# Designing a minibinder for a ubiquitin-like protease domain

How does a small protein hold on to a surface that is part grease, part charge and part bare backbone? This site, on a ubiquitin-like protease family domain from Acereae, has all three. Hydrophobic and aromatic side chains cover its helices and strands, basic residues lie nearby, and a strand edge offers hydrogen bonds. A binder must repay the cost of stripping water from whatever it covers.

Target sequence: MIKKILFPANVNGNHWVAVEVDLNERVIKVYDSKPDAYNVDQILKWATCLRKMVSSLLVHVMLDTYTDPSSFTVERPKEGVPCQENQSDCGVFTLKFLEYLWARKEFDFD

Starting binder sequence: NREARAIARELRRFLRDQIRAFLRNGIISEEEYRRYLRNLRIVIRVDDDDGEEIIEVPLTDAAQ

Backbone model:
């Protein structure tokens, strides 16, 4: 049983984030190293497309007829999430987010 | 697990296509394009009766 899917995503072509899809809890978490680039409402609006893509993928690959995009909630965790100090580091932070989430480690980088 | 690999393959195709379109449209540089394809990856965690399996799929291999 697939439990989690971790992948990078780009918001509007100019900002990388790490995405964690939890299939058991039905939560999509967006780990964002520069949360002032897009506020929470903008991330949630963008995530509507993300939820639809995830749902479509699960239906086509797993034949999961219960996969409704509205059954997933979207969060942007803030606690314990490192923030970049300059404009150009989002790709590097995204790689580190994915690495730490894969290893189940708390973020300890800056 | 066949399903996890199929999901990773489809996500890889989607992300590669998206990054290629960003380069074509001038949103990212050629240096950024190469860096993203080389370094970004997809990770899928699978739990089954034998325990946990982690599937890691790069967006491209280093030879590309």
């Amino acid at each position: 049983m697939i439990k989690k899917i971790l992948f990078p995503a780009n918001v509007n072509g100019n900002h990388w984030v790490a995405v964690e899809v939890d299939l058991n809890e039905r939560v999509i978490k967006v780990y964002d190293s520069k949360p002032d680039a897009y506020n929470v409402d903008q991330i949630l609006k963008w995530a509507t497309c993300l939820r639809k893509m995830v749902s479509s993928l699960l239906v086509h690959v797993m034949l999961d007829t219960y996969t409704d995009p509205s059954s997933f909630t979207v969060e942007r965790p803030k606690e314990g999430v490192p923030c970049q100090e300059n404009q150009s580091d989002c790709g590097v932070f995204t790689l580190k987010f994915l690495e730490y989430l894969w290893a189940r480690k708390e973020f300890d980088f800056d | 697990n066949r399903e996890a690999r199929a999901i990773a393959r489809e996500l890889r195709r989607f992300l590669r296509d998206q990054i290629r379109a960003f380069l074509r449209n001038g949103i990212i540089s050629e240096e950024e394009y190469r860096r993203y394809l080389r370094n970004l990856r997809i990770v899928i965690r699978v739990d089954d009766d034998d325990g946990e399996e982690i599937i890691e799929v790069p967006l491209t291999d280093a030879a590309q």

The binder has 64 residues and meets the target mainly through two helices and two strands. Nothing here is measured: the structures are predictions, and every verdict on binding is inferred from them. In each trial, a script makes mutations in the parent, the highest-ranking design up to that point, and the variant is compared with that parent.

## Trial 1: I7A, F22Y, E56D

What follows when the binder takes I7A and F22Y in its first helix and E56D in its second strand? The variant ranks lower, and the starting design remains the parent.

Binder I7 fills a hydrophobic patch formed by target I2, I5, L57, V61 and M62, which alanine only grazes. The shorter D56 loses touch with target W102. Y22 adds a hydrogen bond to the backbone of target N10, but the lost nonpolar contact probably outweighs it.

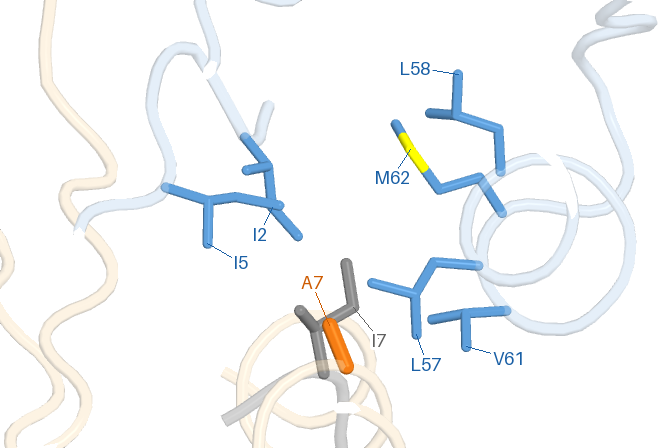
I7A near target I2, I5, L57, V61 and M62, with the old side chain gray, the new one orange and target residues blue. Only one of the repeated predictions is pictured each time, with dashes for its possible hydrogen bonds; the text counts only contacts that most of the models share.

## Trial 2: V46I, E52V

How does the binder respond to the strand mutations V46I and E52V? Its rank is about the same, so the parent stays.

The longer I46 reaches target M1 as well as I2, while V52 gives up a salt bridge to target R104. The changes may offset each other, or both may matter little.

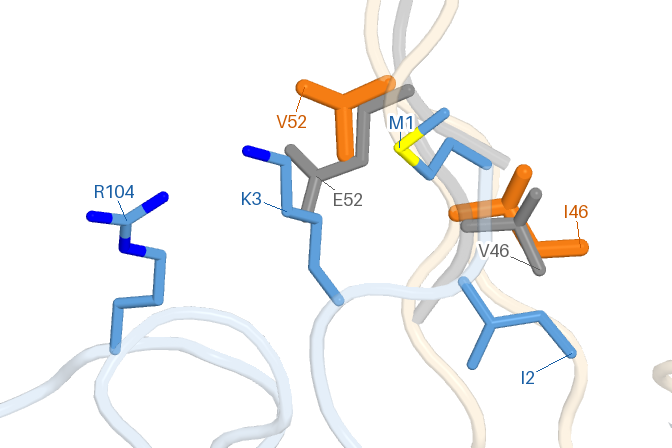
V46I and E52V beside target M1, I2, K3 and R104.

## Trial 3: I42F, I44T, R45P

What do I42F, I44T and R45P do together in the first strand? They leave the design ranked far lower, and all are discarded.

No reliable complex is predicted, so only the parent offers clues. There, binder I42 and I44 rest against target F7 and I5, and R45 forms backbone hydrogen bonds with target K3 and K4. Proline lacks the amide hydrogen used in strand pairing, making it a likely culprit, though a bulky ring at 42 or a polar group at 44 could also interfere.

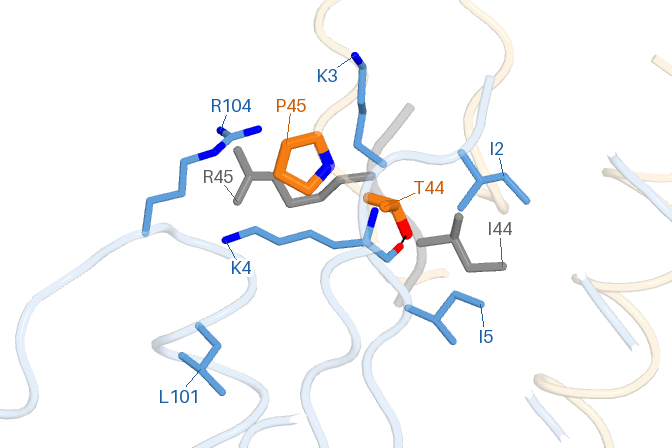
R45P and I44T with target I2, K3, K4, I5 and R104.

## Trial 4: L40F, R45E

Where do L40F in a loop and R45E in the first strand leave the design? It ranks higher and becomes the parent.

Binder R45 holds a positive charge close to target K3, K4 and R104. Glutamate keeps the backbone pairing and replaces that repulsion with salt bridges to target K3 and R104. Meanwhile, F40 retains leucine's contacts with target P8, W16 and L95 and extends to T94. Better charge matching and a fuller pocket are both plausible causes, and this trial cannot separate them.

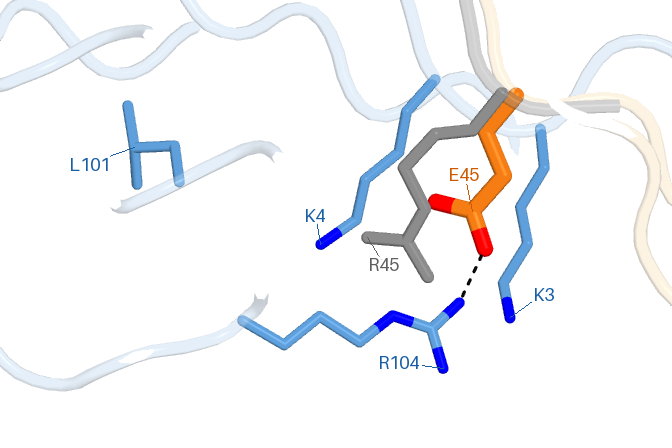
R45E among target K3, K4, L101 and R104.

## Trial 5: E10I, E56P

What comes of E10I in the first helix and E56P in the second strand? This pair ranks higher, and both mutations are carried forward.

Binder E10 lies against target L57 and H60, whereas isoleucine contacts only L57, a natural partner for a nonpolar side chain. P56 settles against target W102, which glutamate only brushes in the parent. Both mutations remove a charge beside a hydrophobic surface, which may explain the gain even though binder E45 loses its salt bridge to target K3.

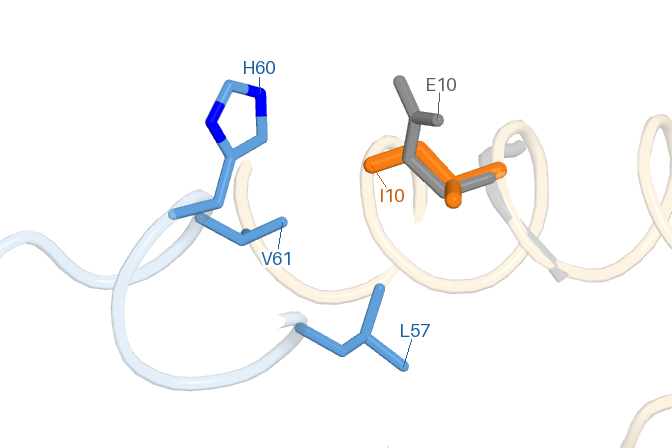
E10I next to target L57, H60 and V61.

## Trial 6: N39I, V43A

How does the design fare with N39I in the second helix and V43A in the first strand? It ranks far lower, leaving the parent in place.

The prediction cannot place this variant with confidence. In the parent, binder N39 touches target L95, while V43 pairs with the backbone of target L6 and nestles against L6 and W102. Alanine would leave a gap there and favors strands less than valine does. Isoleucine, branched near its backbone, might also strain the helix.

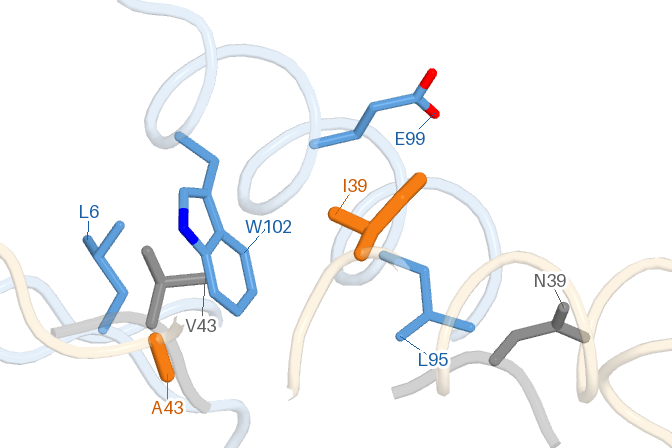
V43A and N39I with target L6, L95, E99 and W102.

## Trial 7: L11D, F40W

What is the effect of L11D in the first helix with F40W in the loop? The variant ranks far lower and is dropped.

No dependable binding arrangement emerges. Binder L11 normally sits among target F7, M53 and L57, where aspartate would bury a charge without a partner. Tryptophan may also be too large for the pocket holding F40. Either could account for the result.

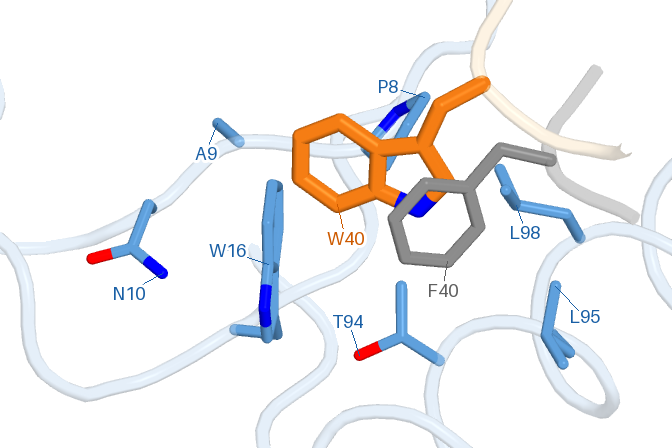
F40W, with the variant laid onto the earlier design's pose, near target P8, W16, T94 and L95.

## Trial 8: I44A, V46I

What happens when the first strand carries I44A and V46I? The design ranks far lower, so neither is kept.

Its placement on the target is uncertain. In the parent, binder I44 contacts target I2, and V46 only skims target M1, I2 and K3. Since V46I is tolerated in trial 2, albeit in an earlier parent, suspicion falls on I44A. Isoleucine may be needed to support the strand as well as to touch the target.

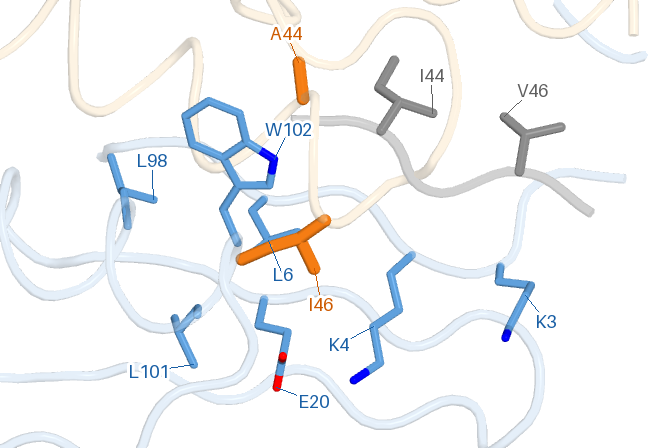
V46I and I44A, with the variant laid onto the earlier design's pose, alongside target K3, K4, L6 and W102.

## Trial 9: F22R, F40R, V43N

How do F22R, F40R and V43N affect the ranking? Together they rank far lower, and the parent stands.

The modelled complex is too uncertain to read. In the parent, binder F22 covers target N10, G13 and W16, F40 fills its pocket, and V43 meets target L6 and W102. All become charged or polar. The latter two have especially greasy surroundings and seem the likelier sources of trouble.

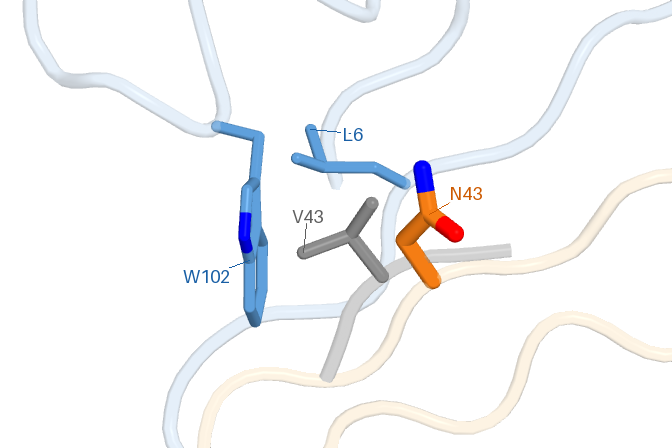
V43N beside target L6 and W102.

## Trial 10: F40S, V43I

What does pairing F40S with V43I produce? The result ranks far lower and is set aside.

This time the contacts can be read. Binder I43 keeps valine's backbone pairing and its contacts with target L6 and W102. Serine at 40 loses target W16 and T94 and scarcely reaches P8 and L95. The vacated pocket is the likely cause, despite new contacts from binder L15 to target F7 and from binder Y36 to target L95.

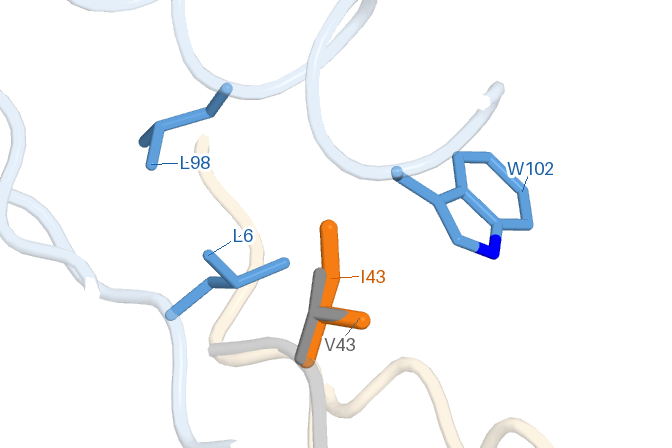
V43I near target L6, L98 and W102.

## Trial 11: N39G, I42M

Where does a binder with N39G and I42M land? It ranks lower than the parent, which is retained.

G39 keeps only a trace of asparagine's contact with target L95. M42, like the isoleucine it replaces, lightly touches target L6 and F7. Elsewhere, binder L11 loses target M53. Glycine may loosen the second helix, but these small contact changes do not settle the cause.

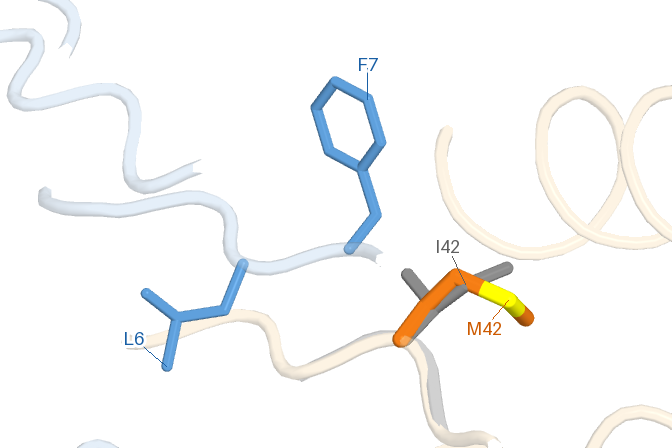
I42M beside target L6 and F7.

## Trial 12: I7G, I19V, I44L

What results from I7G and I19V in the first helix, plus I44L in the first strand? The design ranks far lower, and the parent is unchanged.

No trustworthy complex is predicted. Glycine removes the binder side chain that covers target I2, I5, L57 and V61, and it tends to destabilize helices. That echoes I7A, although shortening binder I19 beside target W16 or reshaping I44 beside target I2 may contribute.

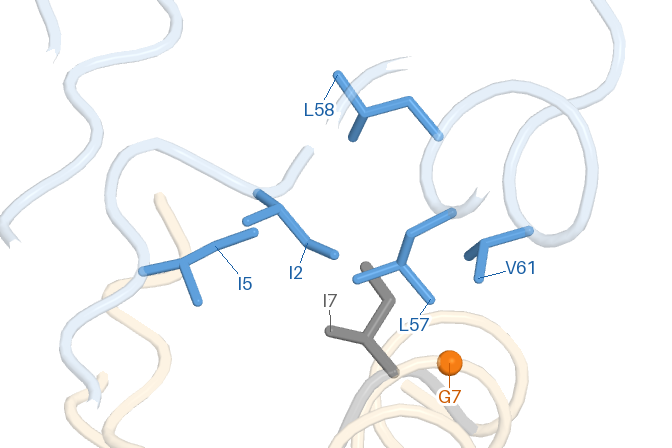
I7G facing target I2, I5, L57, L58 and V61.

## Trial 13: A4K, L11T

How does the first helix take A4K and L11T? The variant ranks far lower and goes no further.

Its position on the target is unresolved. Lysine puts a long, charged side chain where binder A4 meets target I2. Threonine brings a hydroxyl and a shorter reach to the patch of target F7, M53 and L57. As with L11D, polarity at binder position 11 is suspect but not isolated.

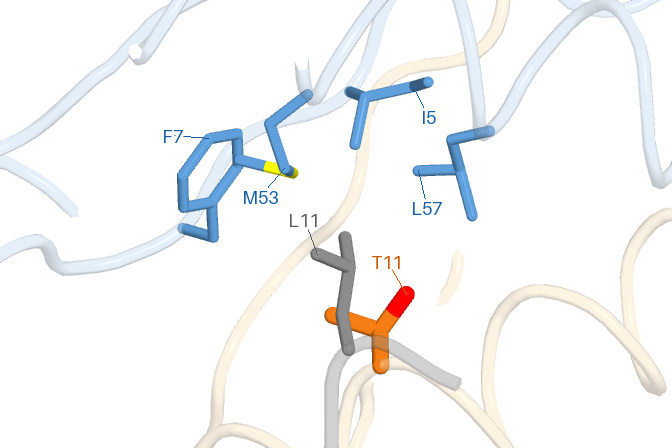
L11T, with the variant laid onto the earlier design's pose, near target I5, F7, M53 and L57.

## Trial 14: A4P, E45D

What changes with A4P in the first helix and E45D in the first strand? The ranking hardly moves, and the parent is kept.

Binder P4 still touches target I2, and helices often accept proline near their start. D45 preserves both the backbone pairing with target K3 and K4 and the salt bridge to R104. Negative charge seems to matter more here than side-chain length.

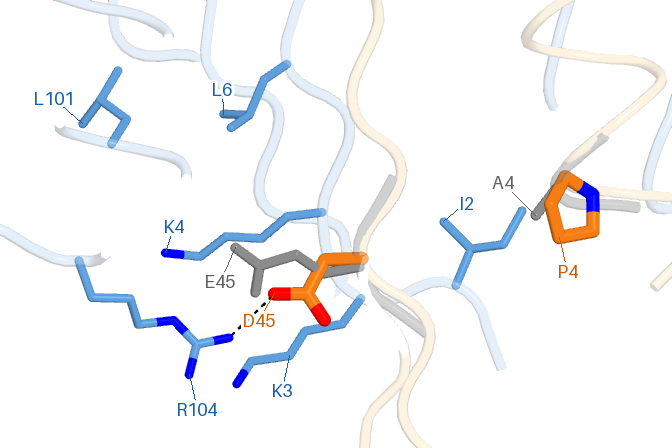
E45D and A4P with target I2, K3, K4 and R104.

## Trial 15: E3K, A6F, L11V

What do E3K, A6F and L11V bring to the first helix? They rank lower as a set and are not adopted.

Lysine at binder position 3 keeps target V61 but loses M62, and F6 meets target H60 instead of V61. V11 retains target F7 but no longer reaches M53 or L57, although binder F14 picks up M53. Thinner coverage of the hydrophobic face probably explains the drop, suggesting that size counts at position 11 too.

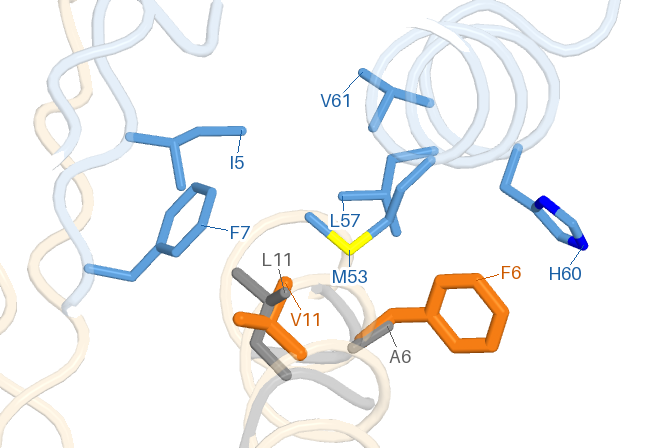
L11V and A6F near target F7, M53, L57, H60 and V61.

## Trial 16: L15A, E52Y, I54L

How does L15A in the first helix combine with E52Y and I54L in the second strand? The combination ranks lower, so the parent continues.

Binder A15 loses leucine's contact with target P8. Y52 trades salt bridges with target K3 and R104 for a hydrogen bond and side-chain contact with R104, while L54 still meets target W102. Because E52V is tolerated in trial 2, the gap at position 15 is a reasonable suspect, though the lost charge may count too.

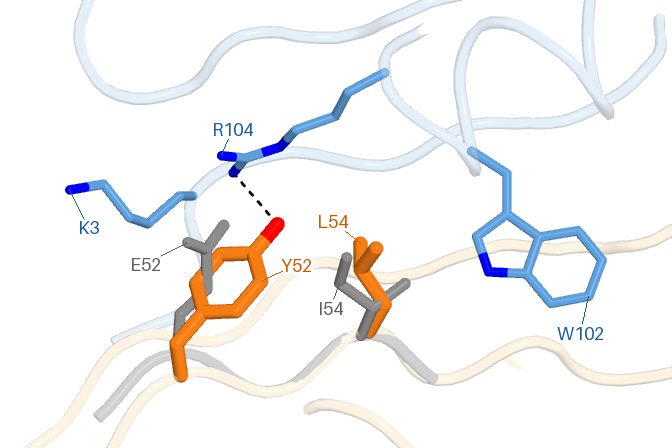
E52Y and I54L beside target K3, W102 and R104.

## Trial 17: E3P, L15V, F22Q

What is the outcome of E3P, L15V and F22Q along the first helix? The variant ranks higher and takes over as the parent.

Binder Q22 gives up phenylalanine's contacts with target N10 and G13 but hydrogen-bonds to target W16. Nearby, binder Q18 gains a hydrogen bond to the backbone of target N10. V15, unlike alanine, keeps contact with target P8. P3 only brushes target I2, V61 and M62, but may suit the start of the helix. The new hydrogen bonds are an appealing explanation, though no mutation is tested alone.

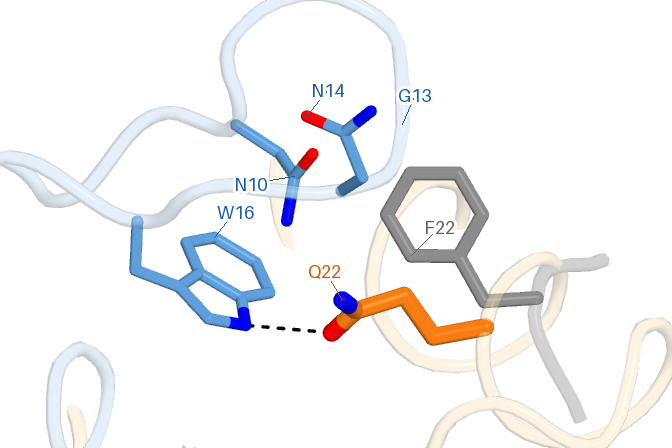
F22Q among target N10, G13, N14 and W16.

## Trial 18: I42V, V43I

What happens when neighbors exchange side chains through I42V and V43I? The design ranks about level with the parent, which stays.

Binder V42 has a lighter hold on target F7 and grazes L6. I43 preserves the backbone pairing and the contacts with target L6 and W102. Both remain branched, strand-favoring residues. This tolerance strengthens the case that F40S drives the fall in trial 10.

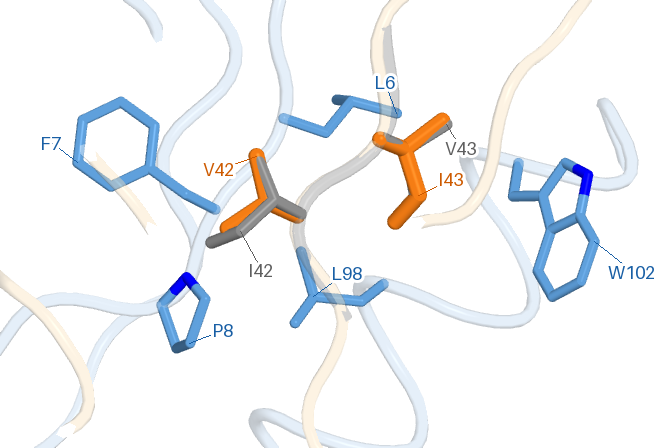
V43I and I42V with target L6, F7, P8, L98 and W102.

## Trial 19: N39D, D47V

How do N39D in the second helix and D47V in the first strand compare with the parent? The rank is essentially unchanged, and neither is carried forward.

Binder D39 touches target L95 as the similarly shaped asparagine does. V47 keeps the backbone hydrogen bond to target M1 and the contact with K3. Aspartate forms no salt bridge at 47 in this parent, which may explain why its charge is dispensable.

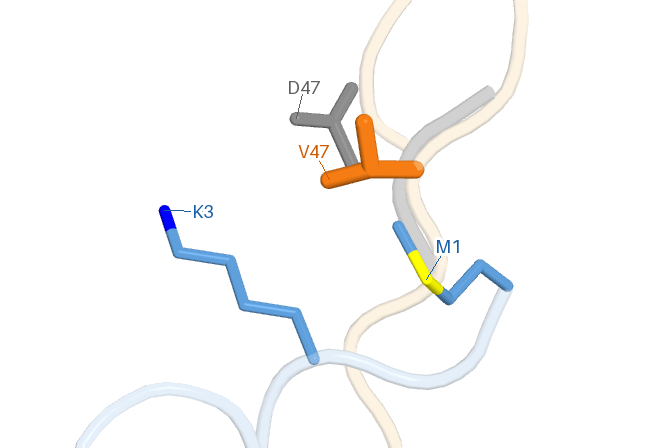
D47V next to target M1 and K3.

## The resulting design

The best design comes from trial 17 and carries E3P, E10I, L15V, F22Q, L40F, R45E and E56P. It ranks far higher than the starting binder, and its interface is predicted with confidence.

Final binder sequence: NRPARAIARILRRFVRDQIRAQLRNGIISEEEYRRYLRNFRIVIEVDDDDGEEIIPVPLTDAAQ

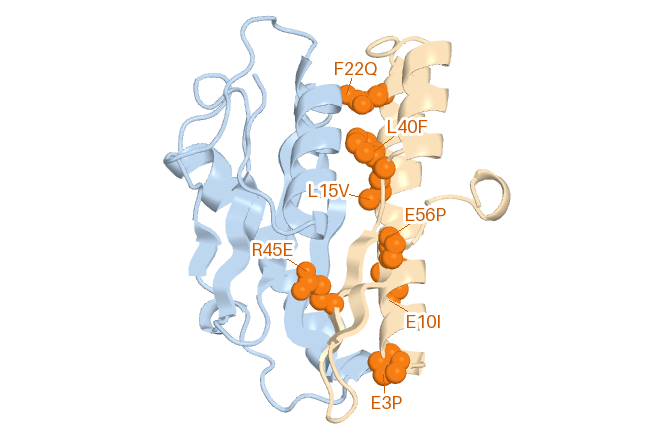
The whole final complex, with the target pale blue, the binder pale orange and side chains that differ from the start as orange spheres.

## What this target wants from a binder

The predictions favor a binder strand paired with the target's edge through positions 43, 45 and 47. They prefer valine or isoleucine at 43, against target L6 and W102, isoleucine at 44, and an acidic residue at 45, facing target K3, K4 and R104.

They also favor substantial hydrophobic side chains at binder positions 7 and 11, covering the face around target I5, F7, M53 and V61, and phenylalanine at 40, in the pocket of target P8, W16, T94 and L95. In the best design, nonpolar binder residues at 10, 15 and 56 meet target L57, P8 and W102, while glutamines at 18 and 22 hydrogen-bond to target N10 and W16.

The modelled results argue against shrinking or adding polarity to binder positions 7, 11, 40, 43 and 44, against tryptophan at 40, and against proline or positive charge at 45. Since every trial combines mutations, these preferences are firmest where several trials agree.